The target is an SDR family NAD(P)-dependent oxidoreductase from Streptomyces.

Target sequence: MERFEGQTVVVTGGSGGMGSSHVRGYHAEGANVVIAGRDDDAGRDLAARLGQRALSVHLDVTSEDDWAALVREVEGHFGPITILVNNAGIQNPAAPIEHTELRTWEHTFGVNVTGQFLGIRAVAPSMRRGGGGSIVNVASTMAHVGTAFYAPYTASKWAVRGLTKTAALELGRDNIRVNSIHPGVVSTR

Starting minibinder sequence: MIEIIVLLNNPDGNPRAYDNIKLLVKSIIREETGMDDVEIDLSGPIVTIEVDTETGEIRFIPH

All structures and binding effects described here are predicted by computation rather than measured at the bench.

## Step 1: S27→N

S27→N, in the binder's first helix, leaves predicted affinity about the same. Asparagine still rests against target H22 and hydrogen-bonds to it, but drops serine's bond to the backbone of target S21, which seems dispensable. The starting design remains the current lead.

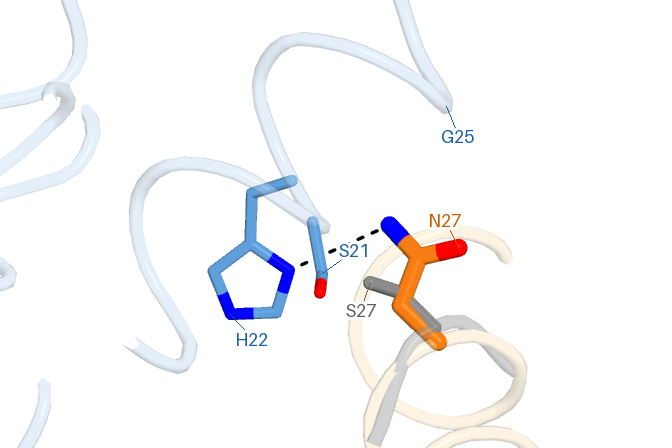
S27→N beside target S21, H22 and G25, with the old side chain gray, the new one orange and target residues blue. These views use one predicted model apiece and draw its polar contacts as dashes; the text follows the consensus of the predictions, so the two can differ.

## Step 2: L8→F

With L8→F, in the loop after the first strand, the binder is predicted to bind worse. Either side chain touches target N179, but neighboring binder N9 loses its contact with target A168 and its hydrogen bond to the V178 backbone. The larger ring may displace the loop.

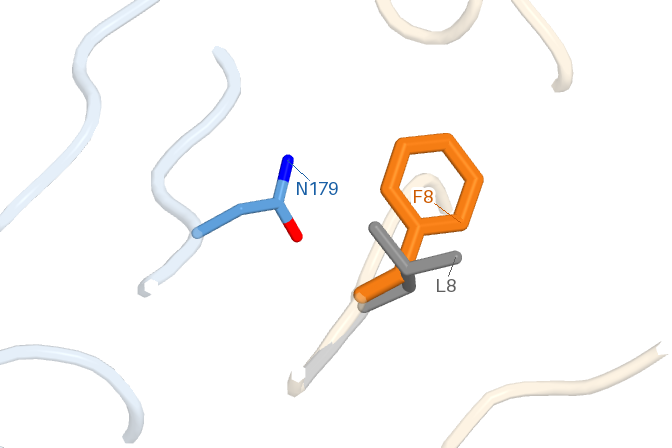
L8→F next to target N179.

## Step 3: L7→E

L7→E, on the first strand, is expected to enhance affinity greatly. Glutamate preserves leucine's backbone pairing with target S180 and its packing against H144 and H182, while adding a hydrogen bond to H182 and salt bridges to R161 and K165. Leucine presumably left this basic patch without a partner. Binder D12 also gains a salt bridge to target R177. This becomes the current lead.

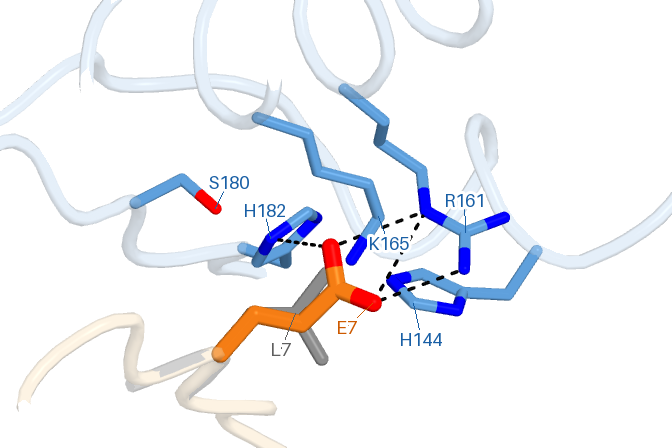
L7→E among target H144, R161, K165, S180 and H182.

## Step 4: R16→F

Predicted affinity holds steady after R16→F in the first helix. Arginine leans on target Q7, whereas phenylalanine also reaches F4, I83, G133 and S134. The ring looks well suited to this partly hydrophobic surface, yet the broader contact brings no clear benefit, and the mutation is set aside.

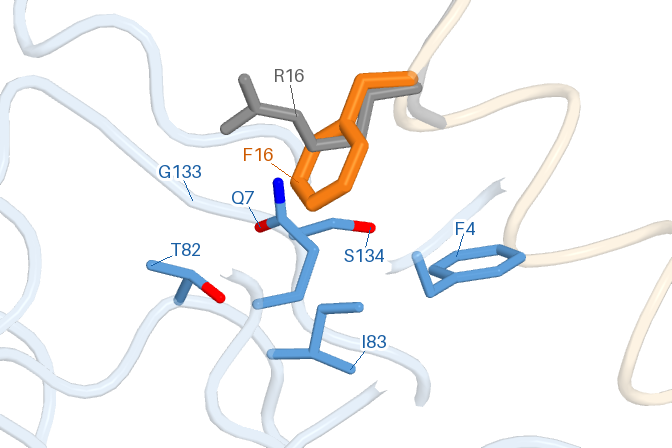
R16→F near target F4, Q7, I83, G133 and S134.

## Step 5: I5→N

The I5→N variant is expected to be a much weaker binder. The strand stays paired with target H182, but the side chain leaves T141, and binder E7 loses its packing on target H144 and hydrogen bond to H182. A polar amide is probably a poor substitute for isoleucine's nonpolar surface here.

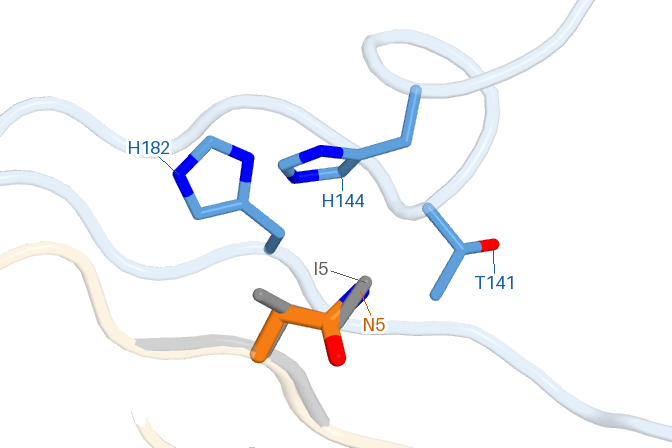
I5→N facing target T141, H144 and H182.

## Step 6: L24→I

L24→I, midway along the helix, is expected to reduce affinity. Both isomers sit in the largely hydrophobic pocket of target H22, Y26, V85, V136 and I181. However, binder I21 parts from target V136, and binder E31 loses a salt bridge to target R24. Branching closer to the backbone may change how the helix seats.

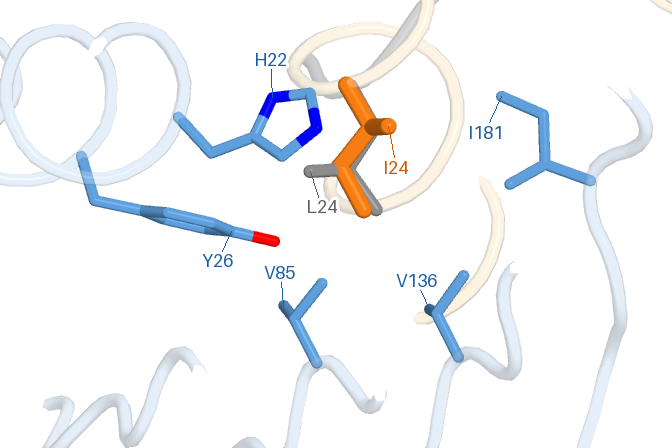
L24→I amid target H22, Y26, V85, V136 and I181.

## Step 7: N10→S + R16→F + S27→R

Together, N10→S + R16→F + S27→R make little difference to predicted affinity. In the binder's loop, S10 settles against target R177, which asparagine only grazed, and F16 again spreads toward target F4 and I83. Binder R27 exchanges hydrogen bonding with target H22 for a bond to the S21 side chain. Binder E31 loses its salt bridge, so gains and losses may cancel.

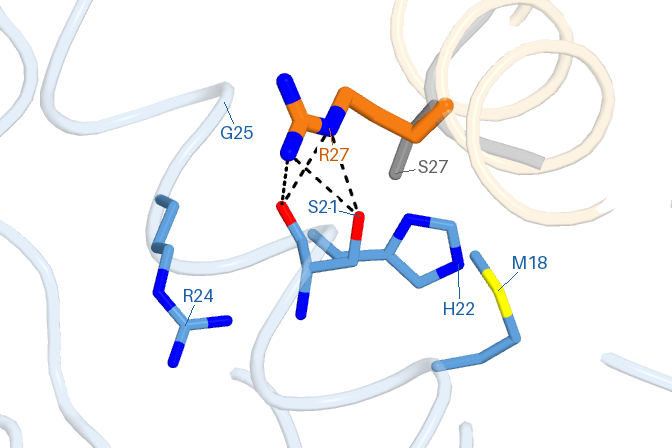
S27→R with target M18, S21, H22, R24 and G25.

## Step 8: S27→F

Predicted affinity falls with S27→F. The ring lies against target H22, G25 and Y26 but cannot supply serine's hydrogen bonds to S21 and H22. On the strand, binder E7 also loses side-chain contact with target H144 and H182. Since asparagine is tolerated, position 27 seems to prefer a polar group.

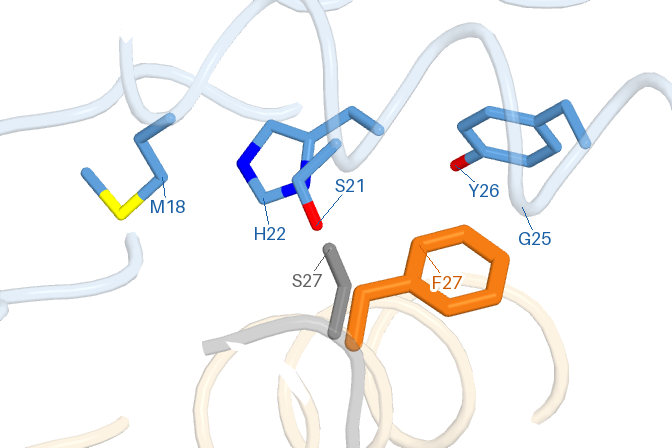
S27→F alongside target S21, H22, G25 and Y26.

## Step 9: I4→L + E7→D + N20→E

A design carrying I4→L + E7→D + N20→E is predicted to bind far worse. Strand position 4 hardly meets the target either way. The shorter binder D7 keeps the salt bridge to target K165 but no longer reaches R161, H144 or H182. In the helix, binder E20 pairs with target R177, while binder D12 and N14 let go of it. Either acidic substitution could be costly, but their effects are not separated.

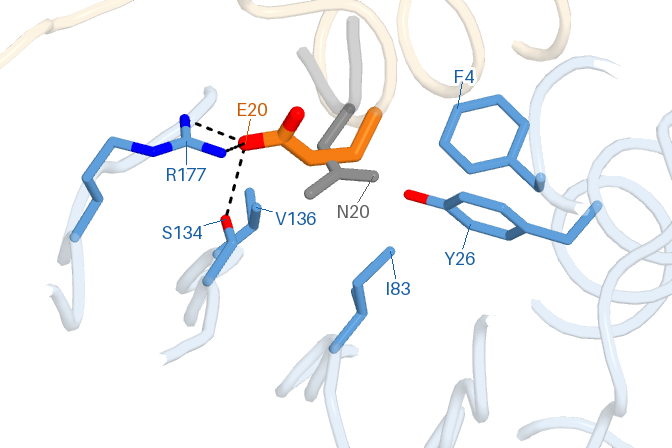
N20→E near target F4, Y26, S134 and R177.

## Step 10: I5→V + L8→Q + R16→F

I5→V + L8→Q + R16→F is expected to leave affinity roughly unchanged. Binder V5 falls short of target T141, binder Q8 only brushes target N179, and F16 makes its broader contact. The strand loses contacts much as it did with I5→N, so keeping position 5 nonpolar may matter more than touching T141, although the other mutations could be compensating.

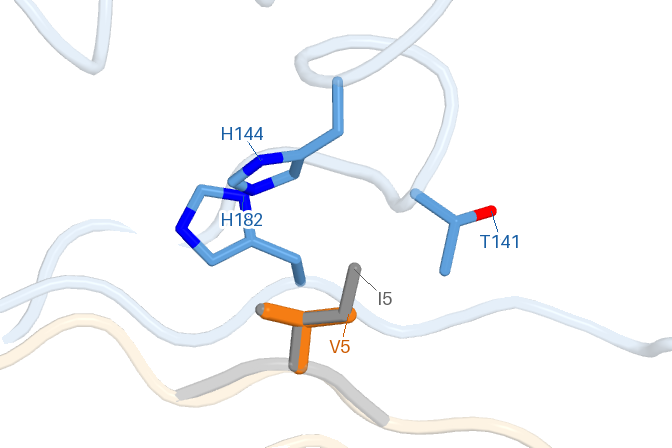
I5→V opposite target T141, H144 and H182.

## Step 11: A17→L

A17→L, early in the helix, gives what is expected to be a weaker binder. Alanine nestles against target R177, while leucine finds no lasting partner. Binder N14 and R16 also come away from target R177 and Q7, respectively, suggesting there is room for only a small side chain.

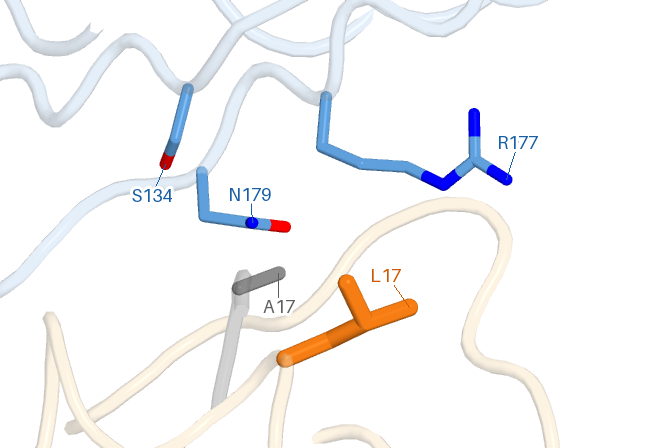
A17→L by target S134, R177 and N179.

## Step 12: N20→S + S27→T + E32→M

The helix variant N20→S + S27→T + E32→M is predicted to bind about as well as the current lead. Position 20 gives up target I83 and a hydrogen bond to S134 for contact with Y26. Binder T27 touches target S21 and H22 without hydrogen bonding, and binder M32 only skims target M18, where glutamate rested. Those helix hydrogen bonds appear unnecessary in this combination.

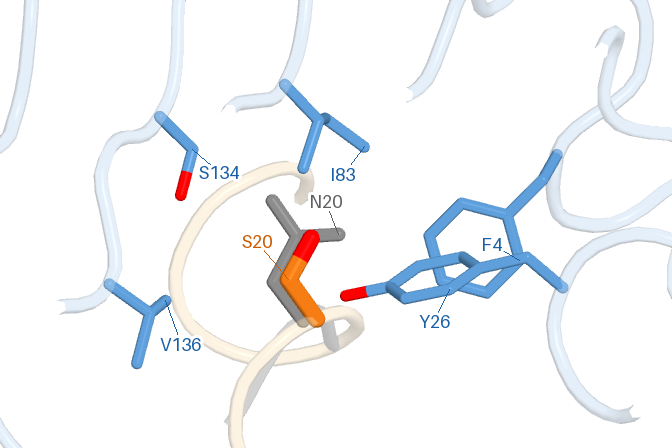
N20→S with target Y26, I83 and S134.

## Step 13: L24→P + I28→A + E31→R

With L24→P + I28→A + E31→R, predicted affinity falls sharply. Proline withdraws from target V85, V136 and I181, alanine loses target H22 and P183, and arginine gives up glutamate's links to target S21 and R24, moving toward G17. Lost hydrophobic packing, charge reversal and proline's tendency to disrupt a helix could all contribute.

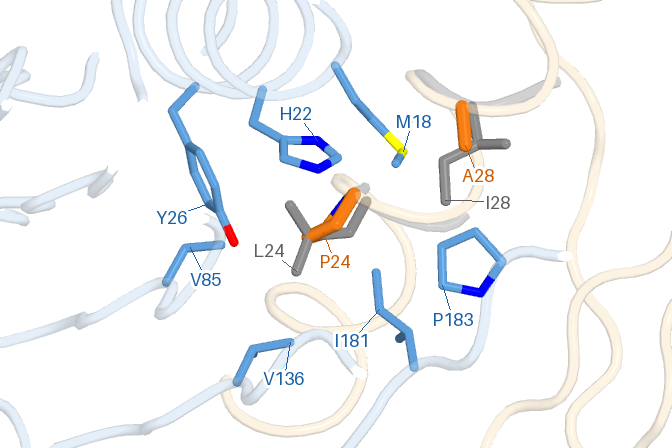
L24→P and I28→A with target M18, H22, Y26, V85, V136, I181 and P183.

## Step 14: N20→F

N20→F is expected to reduce affinity. Phenylalanine retains target I83 and adds F4, Y26 and V136, but sacrifices the hydrogen bond to S134. Binder R16 and I21 lose target Q7 and I181, respectively, and binder E31 loses its salt bridge. The ring may win its contacts by pushing the rest of the helix aside.

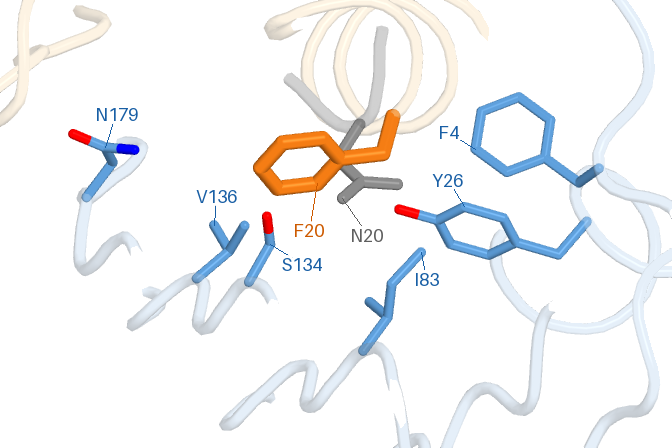
N20→F among target F4, Y26, I83, S134 and V136.

## Step 15: I2→L + R16→F + N20→V

Predicted affinity rises with I2→L + R16→F + N20→V, and all three enter the current lead. At the start of the strand, L2 rests on target V186 where isoleucine scarcely met G184, and binder M1 pairs with the backbone of target S187. Binder F16 extends beyond target Q7 as before. Binder V20 trades the hydrogen bond to target S134 for packing on F4 and S134, keeps I83, and bonds to Y26 through its backbone.

F16 and V20 plausibly cover one hydrophobic patch together. R16→F alone was neutral, however, and neither other mutation is tested singly, so the gain belongs to the set.

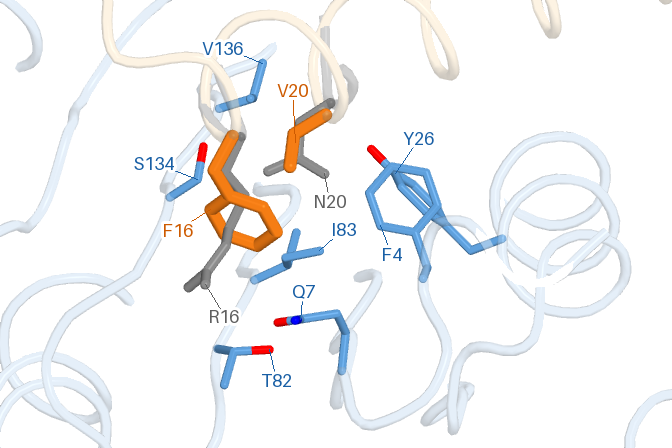
N20→V and R16→F beside target F4, Q7, Y26, I83 and S134.

## Step 16: E3→L + I5→T + V20→D

E3→L + I5→T + V20→D is expected to yield a far weaker binder. Both strand positions keep their backbone pairing but lose target T141, and threonine also leaves H144. Binder D20 hydrogen-bonds to target S134 but abandons I83, while binder F16 loses target F4 and Q7. A charge on this hydrophobic patch and thinner strand packing are both plausible causes.

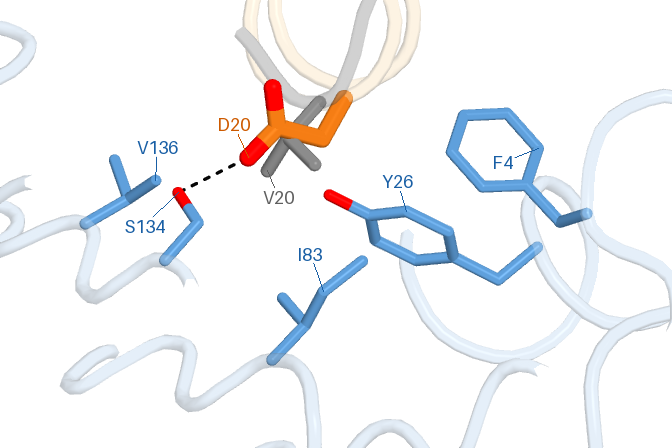
V20→D facing target F4, Y26, I83 and S134.

## Step 17: N14→D

N14→D, in the loop before the helix, has little effect on predicted affinity and is not kept. Aspartate lies against target R177 just as asparagine does. Despite the opposite charges, no salt bridge appears, perhaps because binder D12 already provides one.

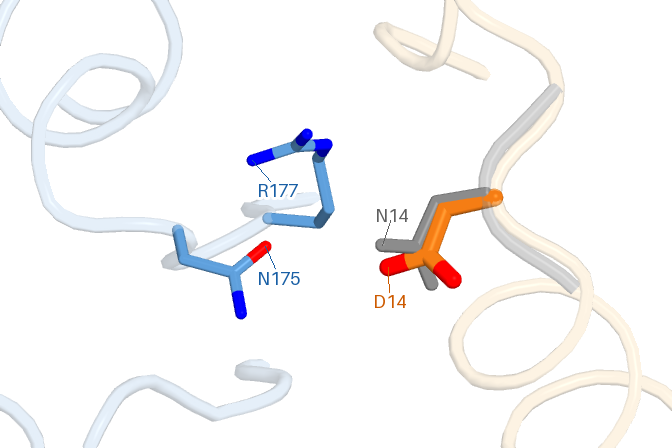
N14→D next to target N175 and R177.

## Step 18: E3→K

After E3→K, the binder is predicted to bind about equally well, so the current lead stands. Lysine maintains the contact with target T141 and the backbone pairing with G184, and also touches V186. Tolerance of a charge reversal suggests that this strand position works through its backbone and the nonpolar stem of its side chain.

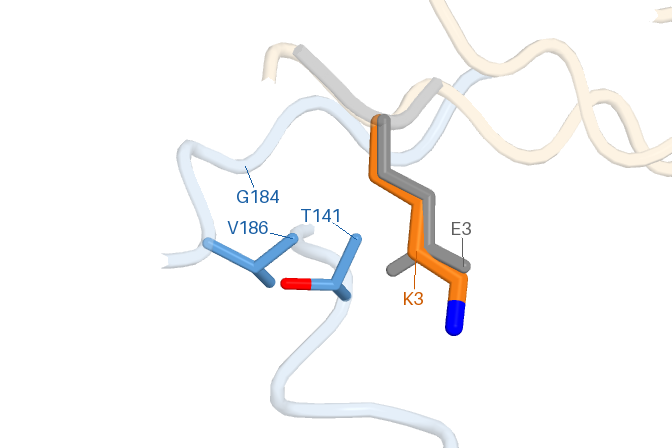
E3→K near target T141, G184 and V186.

## The final design

The best design carries L7→E from step 3 and I2→L + R16→F + N20→V from step 15. It is predicted to bind far better than the starting design, and its interface is modelled with confidence.

Final sequence: MLEIIVELNNPDGNPFAYDVIKLLVKSIIREETGMDDVEIDLSGPIVTIEVDTETGEIRFIPH

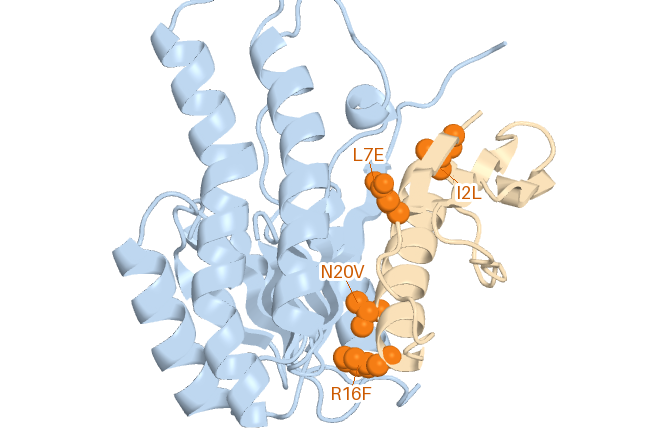
The final complex, with the target pale blue, the binder pale orange and side chains that differ from the start as orange spheres.

## What this target wants

The predictions favor a binder strand that pairs with the target backbone at S180, H182 and G184. The clearest side-chain gain is glutamate at binder position 7, long enough to reach both target R161 and K165. Position 5 does best with a nonpolar residue such as isoleucine, while position 3 accepts either charge.

On the binder helix, they favor leucine at 24 in the pocket around target V85, V136 and I181, and a small residue at 17. The best design also has a compact valine at 20 beside phenylalanine at 16, introduced along with leucine at 2, and retains I28 and E31 against target M18. Position 27 tolerates several polar residues.

The predictions argue against phenylalanine at binder positions 8, 20 or 27, asparagine at 5, leucine at 17 and isoleucine at 24. Acidic residues at 20, aspartate at 7 and proline at 24 are also suspect, though seen only in combinations. Extra contacts at one position are a poor guide to predicted affinity when neighboring residues lose theirs.